User: My target is a RidA family protein. Where does the binder sit on it?

Target: MEFIHTNHSKFSSGHYCPAIIHDGIAYISGQLPINYDLKEKFPKGSLKDQVKQALSNLEAVLIQCGSSRKSVLKTTVYVSDIDGWEEVNQTYAEFFGEHKPARTIVPTAGLHFNSLIEIDAVAAVESEENKG

Starting 90-residue minibinder: GKKKVEQRASPVKLGDILWYAVYADVSEEDDKDTTNAPWLYVKYKYDKKKDTSSIERLRHSKKLEKKDKKKLKKKFKKQFLELVEEFKQQ

Predicted complex (target, then binder):
């Protein structure tokens, strides 16, 4: 079992790990659309901007895990307003391209720090050489 | 050659530890389909307190050419060492 750290770990007081790898699978905590480079805990910008930021944060964790967007198996997408799902889907589809992870979209009453979106994922760890 | 390298990297600093994870695909410049392009992944660790470095993970596709693997490893190590020098000054 491998525990993955990220830059956001220094901004978090919660009882969770950014990701855990076990048996070649990465279990990735929900990514909020926080730009950790700006040291601001409340996300800004449009729904599209926040989706881009959350996916950027997800990619940083994927790379730390030895994974990539093409190896994501499942996502759960939490939205504060389900009426925005089509806009979320457009930006989400641009990120994944031809790869289509299994997905659930969940409407919520609210997300931490007034976020419009949160995304978690389960991903395969890149291991092609280990398989051969 | 006419090869295209697409790189994604994730530097992480936490306490006295620096991790540098980097992934790159190598494709032909005129190739429009890069889905199965050869690739290399390396994750480096630097411990500032011990002043030690190590590779925590190294993976690559079977079809990555030996010369490309060597070239990418040299490039990644240079990037990592630059980050280490920056991290030491913090």
């Amino acid at each position: 079992m491998e525990f993955i750290h990220t830059n956001h770990s220094k901004f978090s007081s919660g009882h969770y790990c950014p990701a855990i790898i076990h048996d070649g699978i990465a279990y990735i905590s929900g990514q909020l659309p926080i730009n950790y480079d700006l040291k601001e805990k409340f996300p800004k910008g449009s729904l599209k901007d926040q989706v881009k930021q959350a996916l950027s944060n997800l990619e940083a964790v994927l790379i730390q895990c030895g994974s990539s967007r093409k190896s994501v198996l499942k996502t759960t997408v939490y939205v504060s307003d389900i009426d925005g799902w089509e806009e979320v889907n457009q930006t989400y589809a641009e990120f994944f391209g031809e790869h289509k992870p299994a997905r659930t979209i969940v409407p919520t009453a609210g997300l931490h720090f007034n976020s419009l979106i949160e995304i978690d994922a389960v991903a395969a760890v890149e291991s092609e050489e280990n398989k051969g | 050659g006419k090869k295209k390298v697409e790189q994604r990297a994730s530097p992480v600093k936490l306490g006295d530890i620096l991790w540098y994870a980097v992934y790159a695909d190598v494709s032909e410049e005129d190739d429009k389909d890069t889905t199965n392009a050869p690739w290399l992944y390396v994750k480096y660790k630097y411990d500032k307190k011990k002043d030690t470095s190590s590779i925590e993970r190294l993976r690559h596709s079977k079809k990555l050419e030996k010369k490309d693997k060597k070239k990418l490893k040299k490039k990644f190590k240079k990037q990592f060492l630059e980050l280490v020098e920056e991290f030491k000054q913090q």

Reply: Its strands lie against the target's N-terminal stretch around His5 and Asn7, the helix bearing Glu59, Ile63 and Gln64, the following loop, and the tail around Glu126. Every structure and outcome here is computed, not measured. Each variant is compared with the template, the best design so far.

User: Binder Arg59 only grazes target Glu126 and Ser127. Is R59H worth it?

Reply: Not for binding; no change is expected. Histidine rests against both and hydrogen-bonds to the Glu126 backbone, apparently adding little. The template stays.

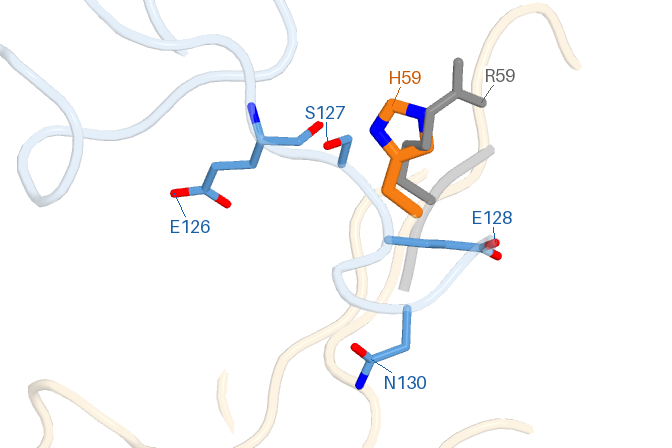
R59H near target Glu126 and Ser127, with the old side chain gray, the new one orange and target residues blue. In every panel, a dashed line is a polar contact in that particular model; the text counts only contacts that most of the models share.

User: Binder Tyr41 hydrogen-bonds to the backbone of target Ile63, Gln64 and Gly66. Rate Y41N: helps, hurts or neutral?

Reply: Helps, by prediction, and this becomes the template. Asparagine keeps the Gly66 bond, while binder Arg57 now reaches target Gly66 and the Gln64 backbone. The smaller side chain may make room for it.

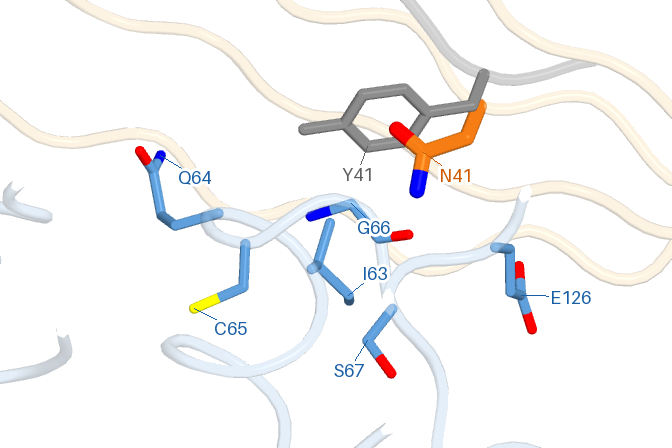
Y41N beside target Ile63, Gln64 and Gly66.

User: Binder Leu14 touches target His5 and Lys10, and binder Arg59 meets target Ser127. Gain, loss or no change from L14Q with R59L?

Reply: No change is predicted, so neither is kept. Glutamine hydrogen-bonds to His5 and leucine meets target Gly66 and Glu126, perhaps an even trade of contacts.

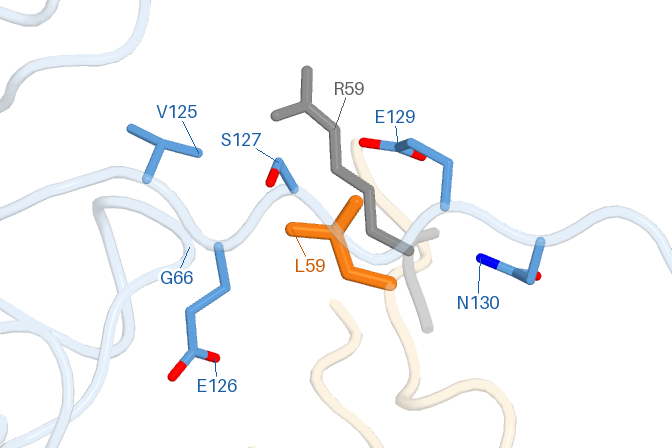
R59L near target Gly66, Glu126 and Ser127.

User: I'm thinking about T35S, in a binder loop that brushes target Lys70 and Glu98. Worth it?

Reply: Not for binding, which is predicted to stay level. Serine is equally peripheral, so the lost methyl probably matters little. Threonine stays.

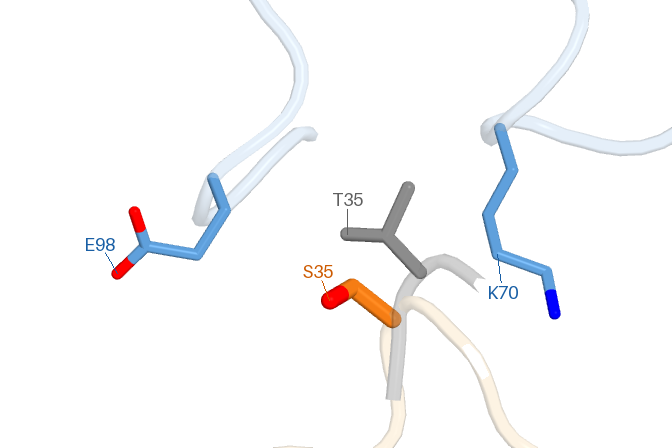
T35S near target Lys70 and Glu98.

User: How would you rate L14I, where the binder's leucine meets target His5 and Lys10?

Reply: It hurts predicted binding and is dropped. Isoleucine retains only His5; branching next to the backbone may fit this spot less well.

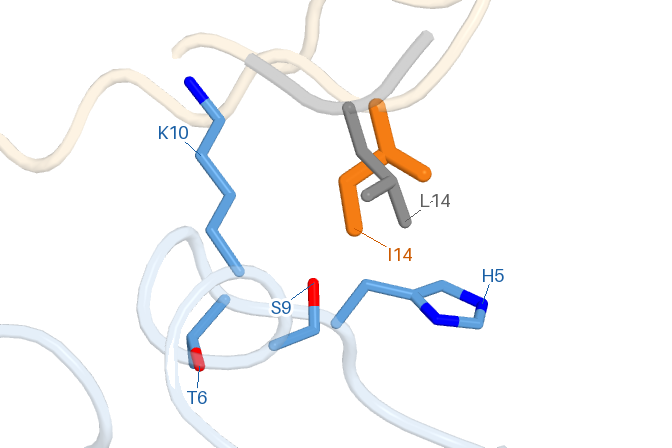
L14I beside target His5 and Lys10.

User: Binder Arg8 forms a salt bridge with target Glu59 but lies near target Arg69. Binder Lys13 bonds through its backbone to target Asn7. Gain or loss from R8H with K13G?

Reply: Neither is predicted, so the template stands. Histidine hydrogen-bonds to Glu59, and glycine's backbone bonds to target Asn7 and Lys10. Losing both attraction and repulsion may balance out.

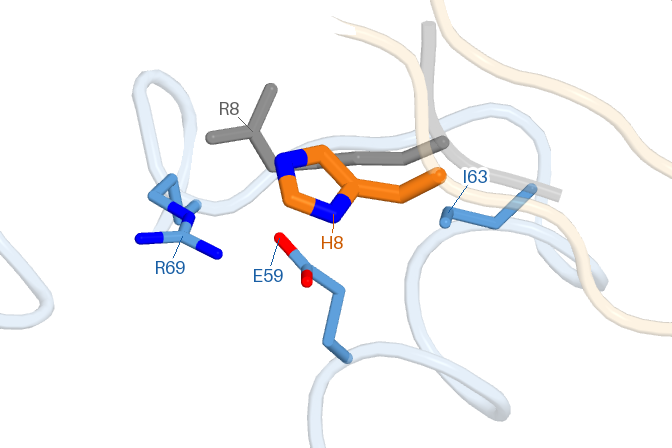
R8H among target Glu59, Ile63 and Arg69.

User: Binder Val22, in the second strand, hardly reaches target Ile63. Is V22P worth trying?

Reply: Probably not; binding is predicted to fall sharply, and valine stays. No reliable pose emerges. Proline lacks the backbone NH used in strand pairing, so it may disrupt the sheet.

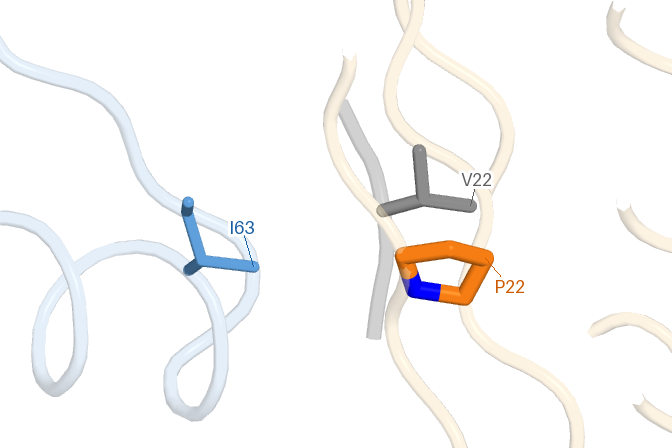
V22P near target Ile63.

User: Binder Lys13 has that backbone bond to target Asn7, while binder Lys63 makes no lasting contact. Rate K13E with K63R.

Reply: Neutral in the predictions, and neither is kept. Glutamate preserves the bond and arginine finds no steady partner. A backbone contact probably tolerates the charge reversal.

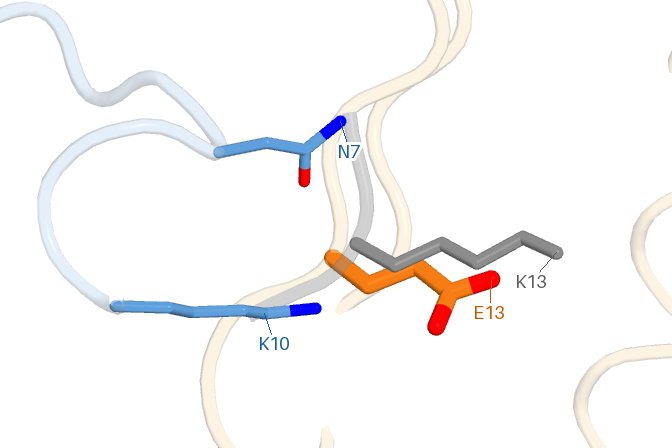
K13E near target Asn7 and Lys10.

User: Binder Tyr23 lies against target Ile63 and Ser68. Gain, loss or no change from Y23R?

Reply: A predicted gain, carried forward. Arginine keeps both contacts and adds a salt bridge to target Glu126, which likely outweighs repulsion from nearby target Lys70.

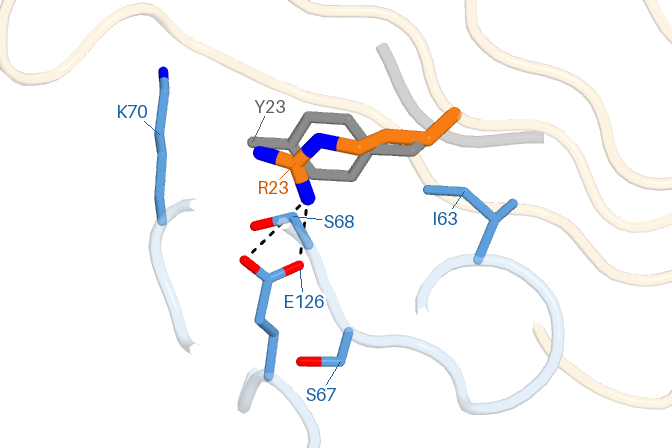
Y23R among target Ile63, Ser68, Lys70 and Glu126.

User: Binder Ser10 nestles against the target helix, hydrogen-bonding to its Ala60 backbone. Is S10Y worthwhile?

Reply: Probably not; weaker binding is predicted, so serine stays. That bond disappears, as does one from binder Lys43 to target Gln64. The ring may be too bulky here.

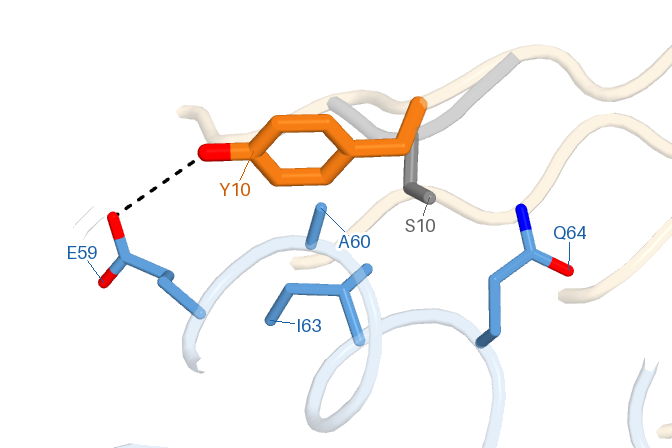
S10Y against target Ala60, Ile63 and Gln64.

User: Binder Thr35 now hydrogen-bonds to target Glu98. How does T35S rate on this template?

Reply: Neutral, as modelled, and not adopted. Serine loses the bond and just skims target Lys70, suggesting that bond contributes little.

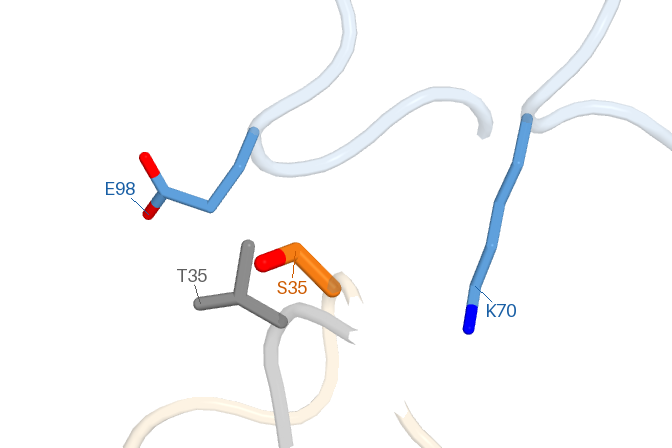
T35S beside target Lys70 and Glu98.

User: Binder Arg8 still pairs with target Glu59, and binder Lys13 with target Asn7. Gain, loss or no change from R8Y with K13Q?

Reply: A gain is predicted, and both enter the template. Tyrosine covers target Glu59 and Ile63, and glutamine keeps the backbone bond. Less repulsion from target Arg69 could contribute, but neither substitution is isolated.

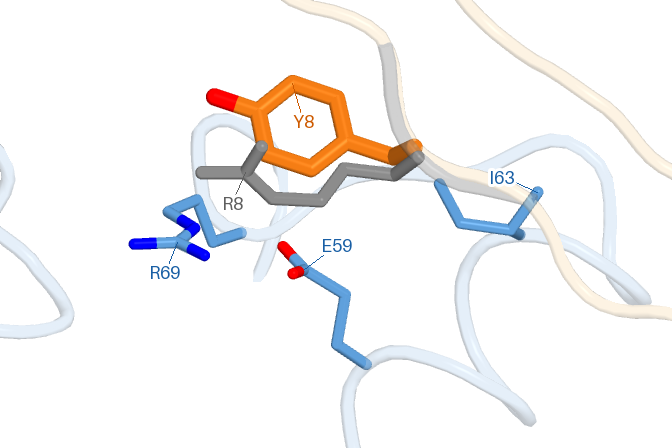
R8Y among target Glu59, Ile63 and Arg69.

User: Binder Val12 sits against target Thr6 and Gln64. Would V12N be worth it?

Reply: Probably not; binding is expected to fall, so valine remains. Asparagine bonds to the backbone of target His5 and Asn7, but binder Pro11 and Gln13 lose their backbone bonds to Asn7. The polar side chain may compete with that arrangement.

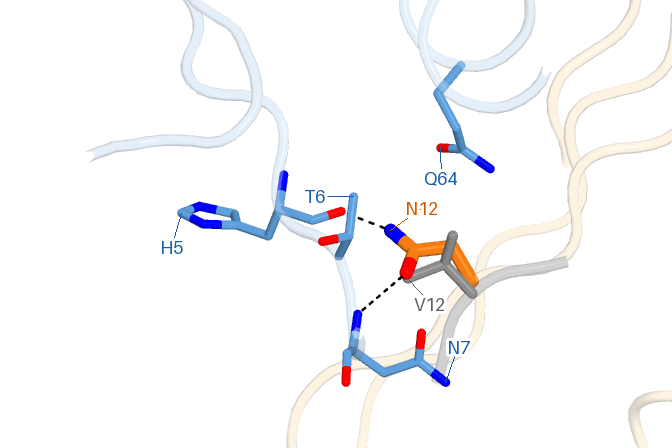
V12N beside target His5, Thr6, Asn7 and Gln64.

User: Binder Leu14 currently rests on target His5. Rate L14I in this setting.

Reply: It hurts again in the predictions and is left out. Isoleucine only grazes target His5, Thr6 and Ser9, consistent with a poorer shape match.

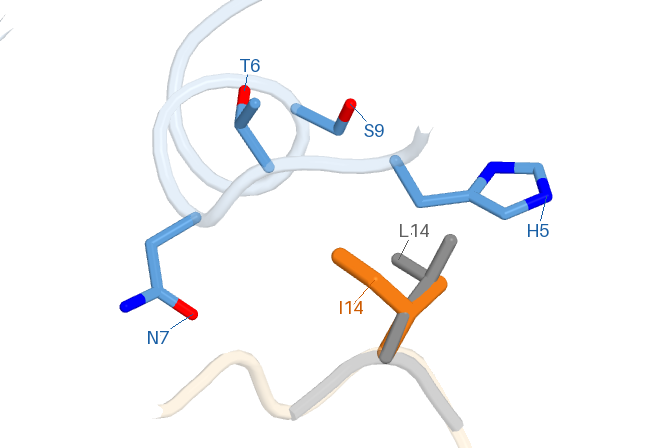
L14I near target His5, Thr6 and Ser9.

User: Binder Ala21 contacts target Ile63 and Gln64, and binder Trp39 contacts target Glu126. Gain, loss or no change from A21W with W39R?

Reply: A large predicted loss, so both are discarded. There is no dependable pose to explain it. Tryptophan might crowd the helix, or removing the ring at 39 might cost packing.

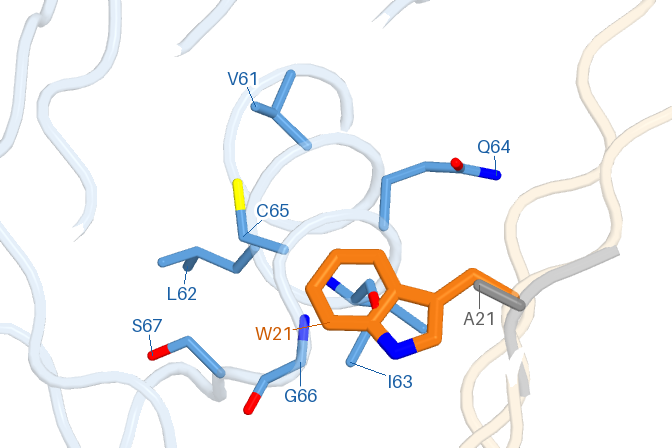
A21W laid onto the template's pose, near target Ile63 and Gln64.

User: Binder Tyr8 covers target Glu59 and Ile63, and binder Asp25 forms a salt bridge with target Lys70. Is Y8R with D25E worth it?

Reply: Probably, yes. A gain in binding is predicted, making this the template. Arginine restores the Glu59 bridge, while glutamate both bridges to Lys70 and lies against it. Binder Arg23 and Asn41 also gain contact with target Glu126 and Gly66, respectively. Glutamate's reach may help, though the substitutions cannot be credited separately.

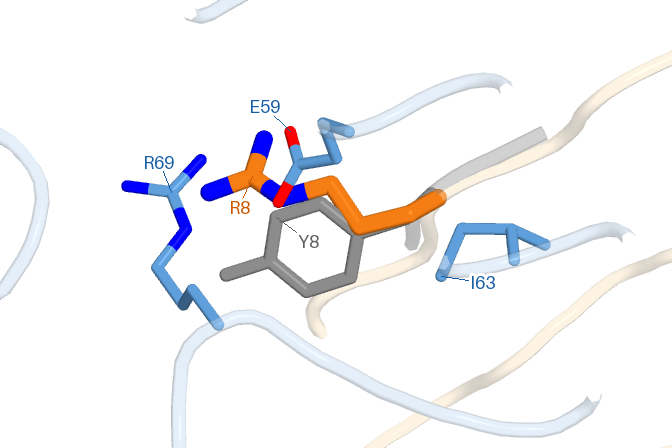
Y8R among target Glu59, Ile63 and Arg69.

User: Binder Val12 touches target His5, Thr6 and Gln64; binder Arg57 meets target Gly66 and bonds to the Gln64 backbone. Rate V12D with R57Y.

Reply: It hurts predicted binding greatly, and neither is kept. Aspartate bonds to the target backbone at Asn7, and tyrosine at Ile63 and Gly66, but binder Pro11 loses its Asn7 bond. That echoes V12N, though either substitution could be responsible.

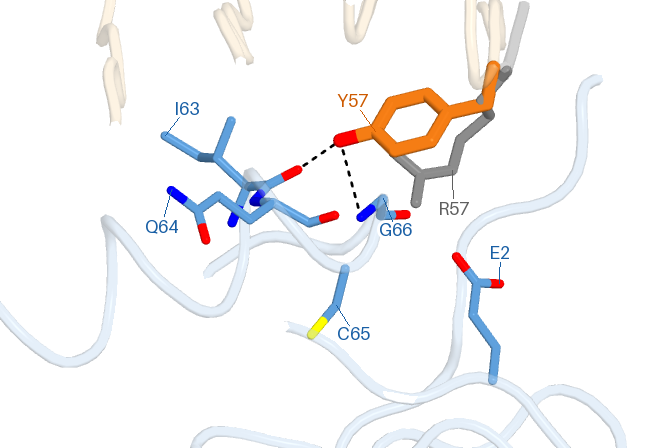
R57Y near target Ile63, Gln64, Cys65 and Gly66.

User: Which design is best overall?

Reply: The one carrying K13Q, Y23R, D25E and Y41N, with position 8 back at arginine. It is predicted to bind far better than the start, with a confidently modelled interface.

Final design: GKKKVEQRASPVQLGDILWYAVRAEVSEEDDKDTTNAPWLNVKYKYDKKKDTSSIERLRHSKKLEKKDKKKLKKKFKKQFLELVEEFKQQ

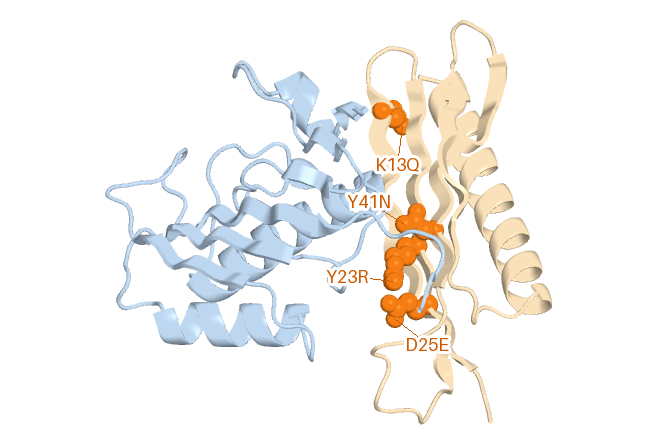
The final complex, with the target pale blue, the binder pale orange and side chains that differ from the start as orange spheres.

User: What does this target want from a binder?

Reply: The predictions favor compact binder residues along the target helix and the loop after it: Ser10 at target Ala60, Ala21 at target Ile63 and Gln64, and Asn41 at target Gly66. Binder Lys43 and Arg57 reach in to hydrogen-bond with that Gln64.

They also favor nonpolar Val12 and Leu14 on the binder against the target's His5 region, and complementary charges: binder Arg23 for target Glu126 and, less certainly, binder Glu25 for target Lys70. Binder position 8 accommodates several side chains over target Glu59, and position 13 makes its contact through the backbone.

They argue against proline at binder position 22, a bulky ring at 10, isoleucine at 14, asparagine at 12, and the pairs A21W with W39R and V12D with R57Y. New hydrogen bonds appear a poor bargain when they displace the binder's backbone bonds to target Asn7.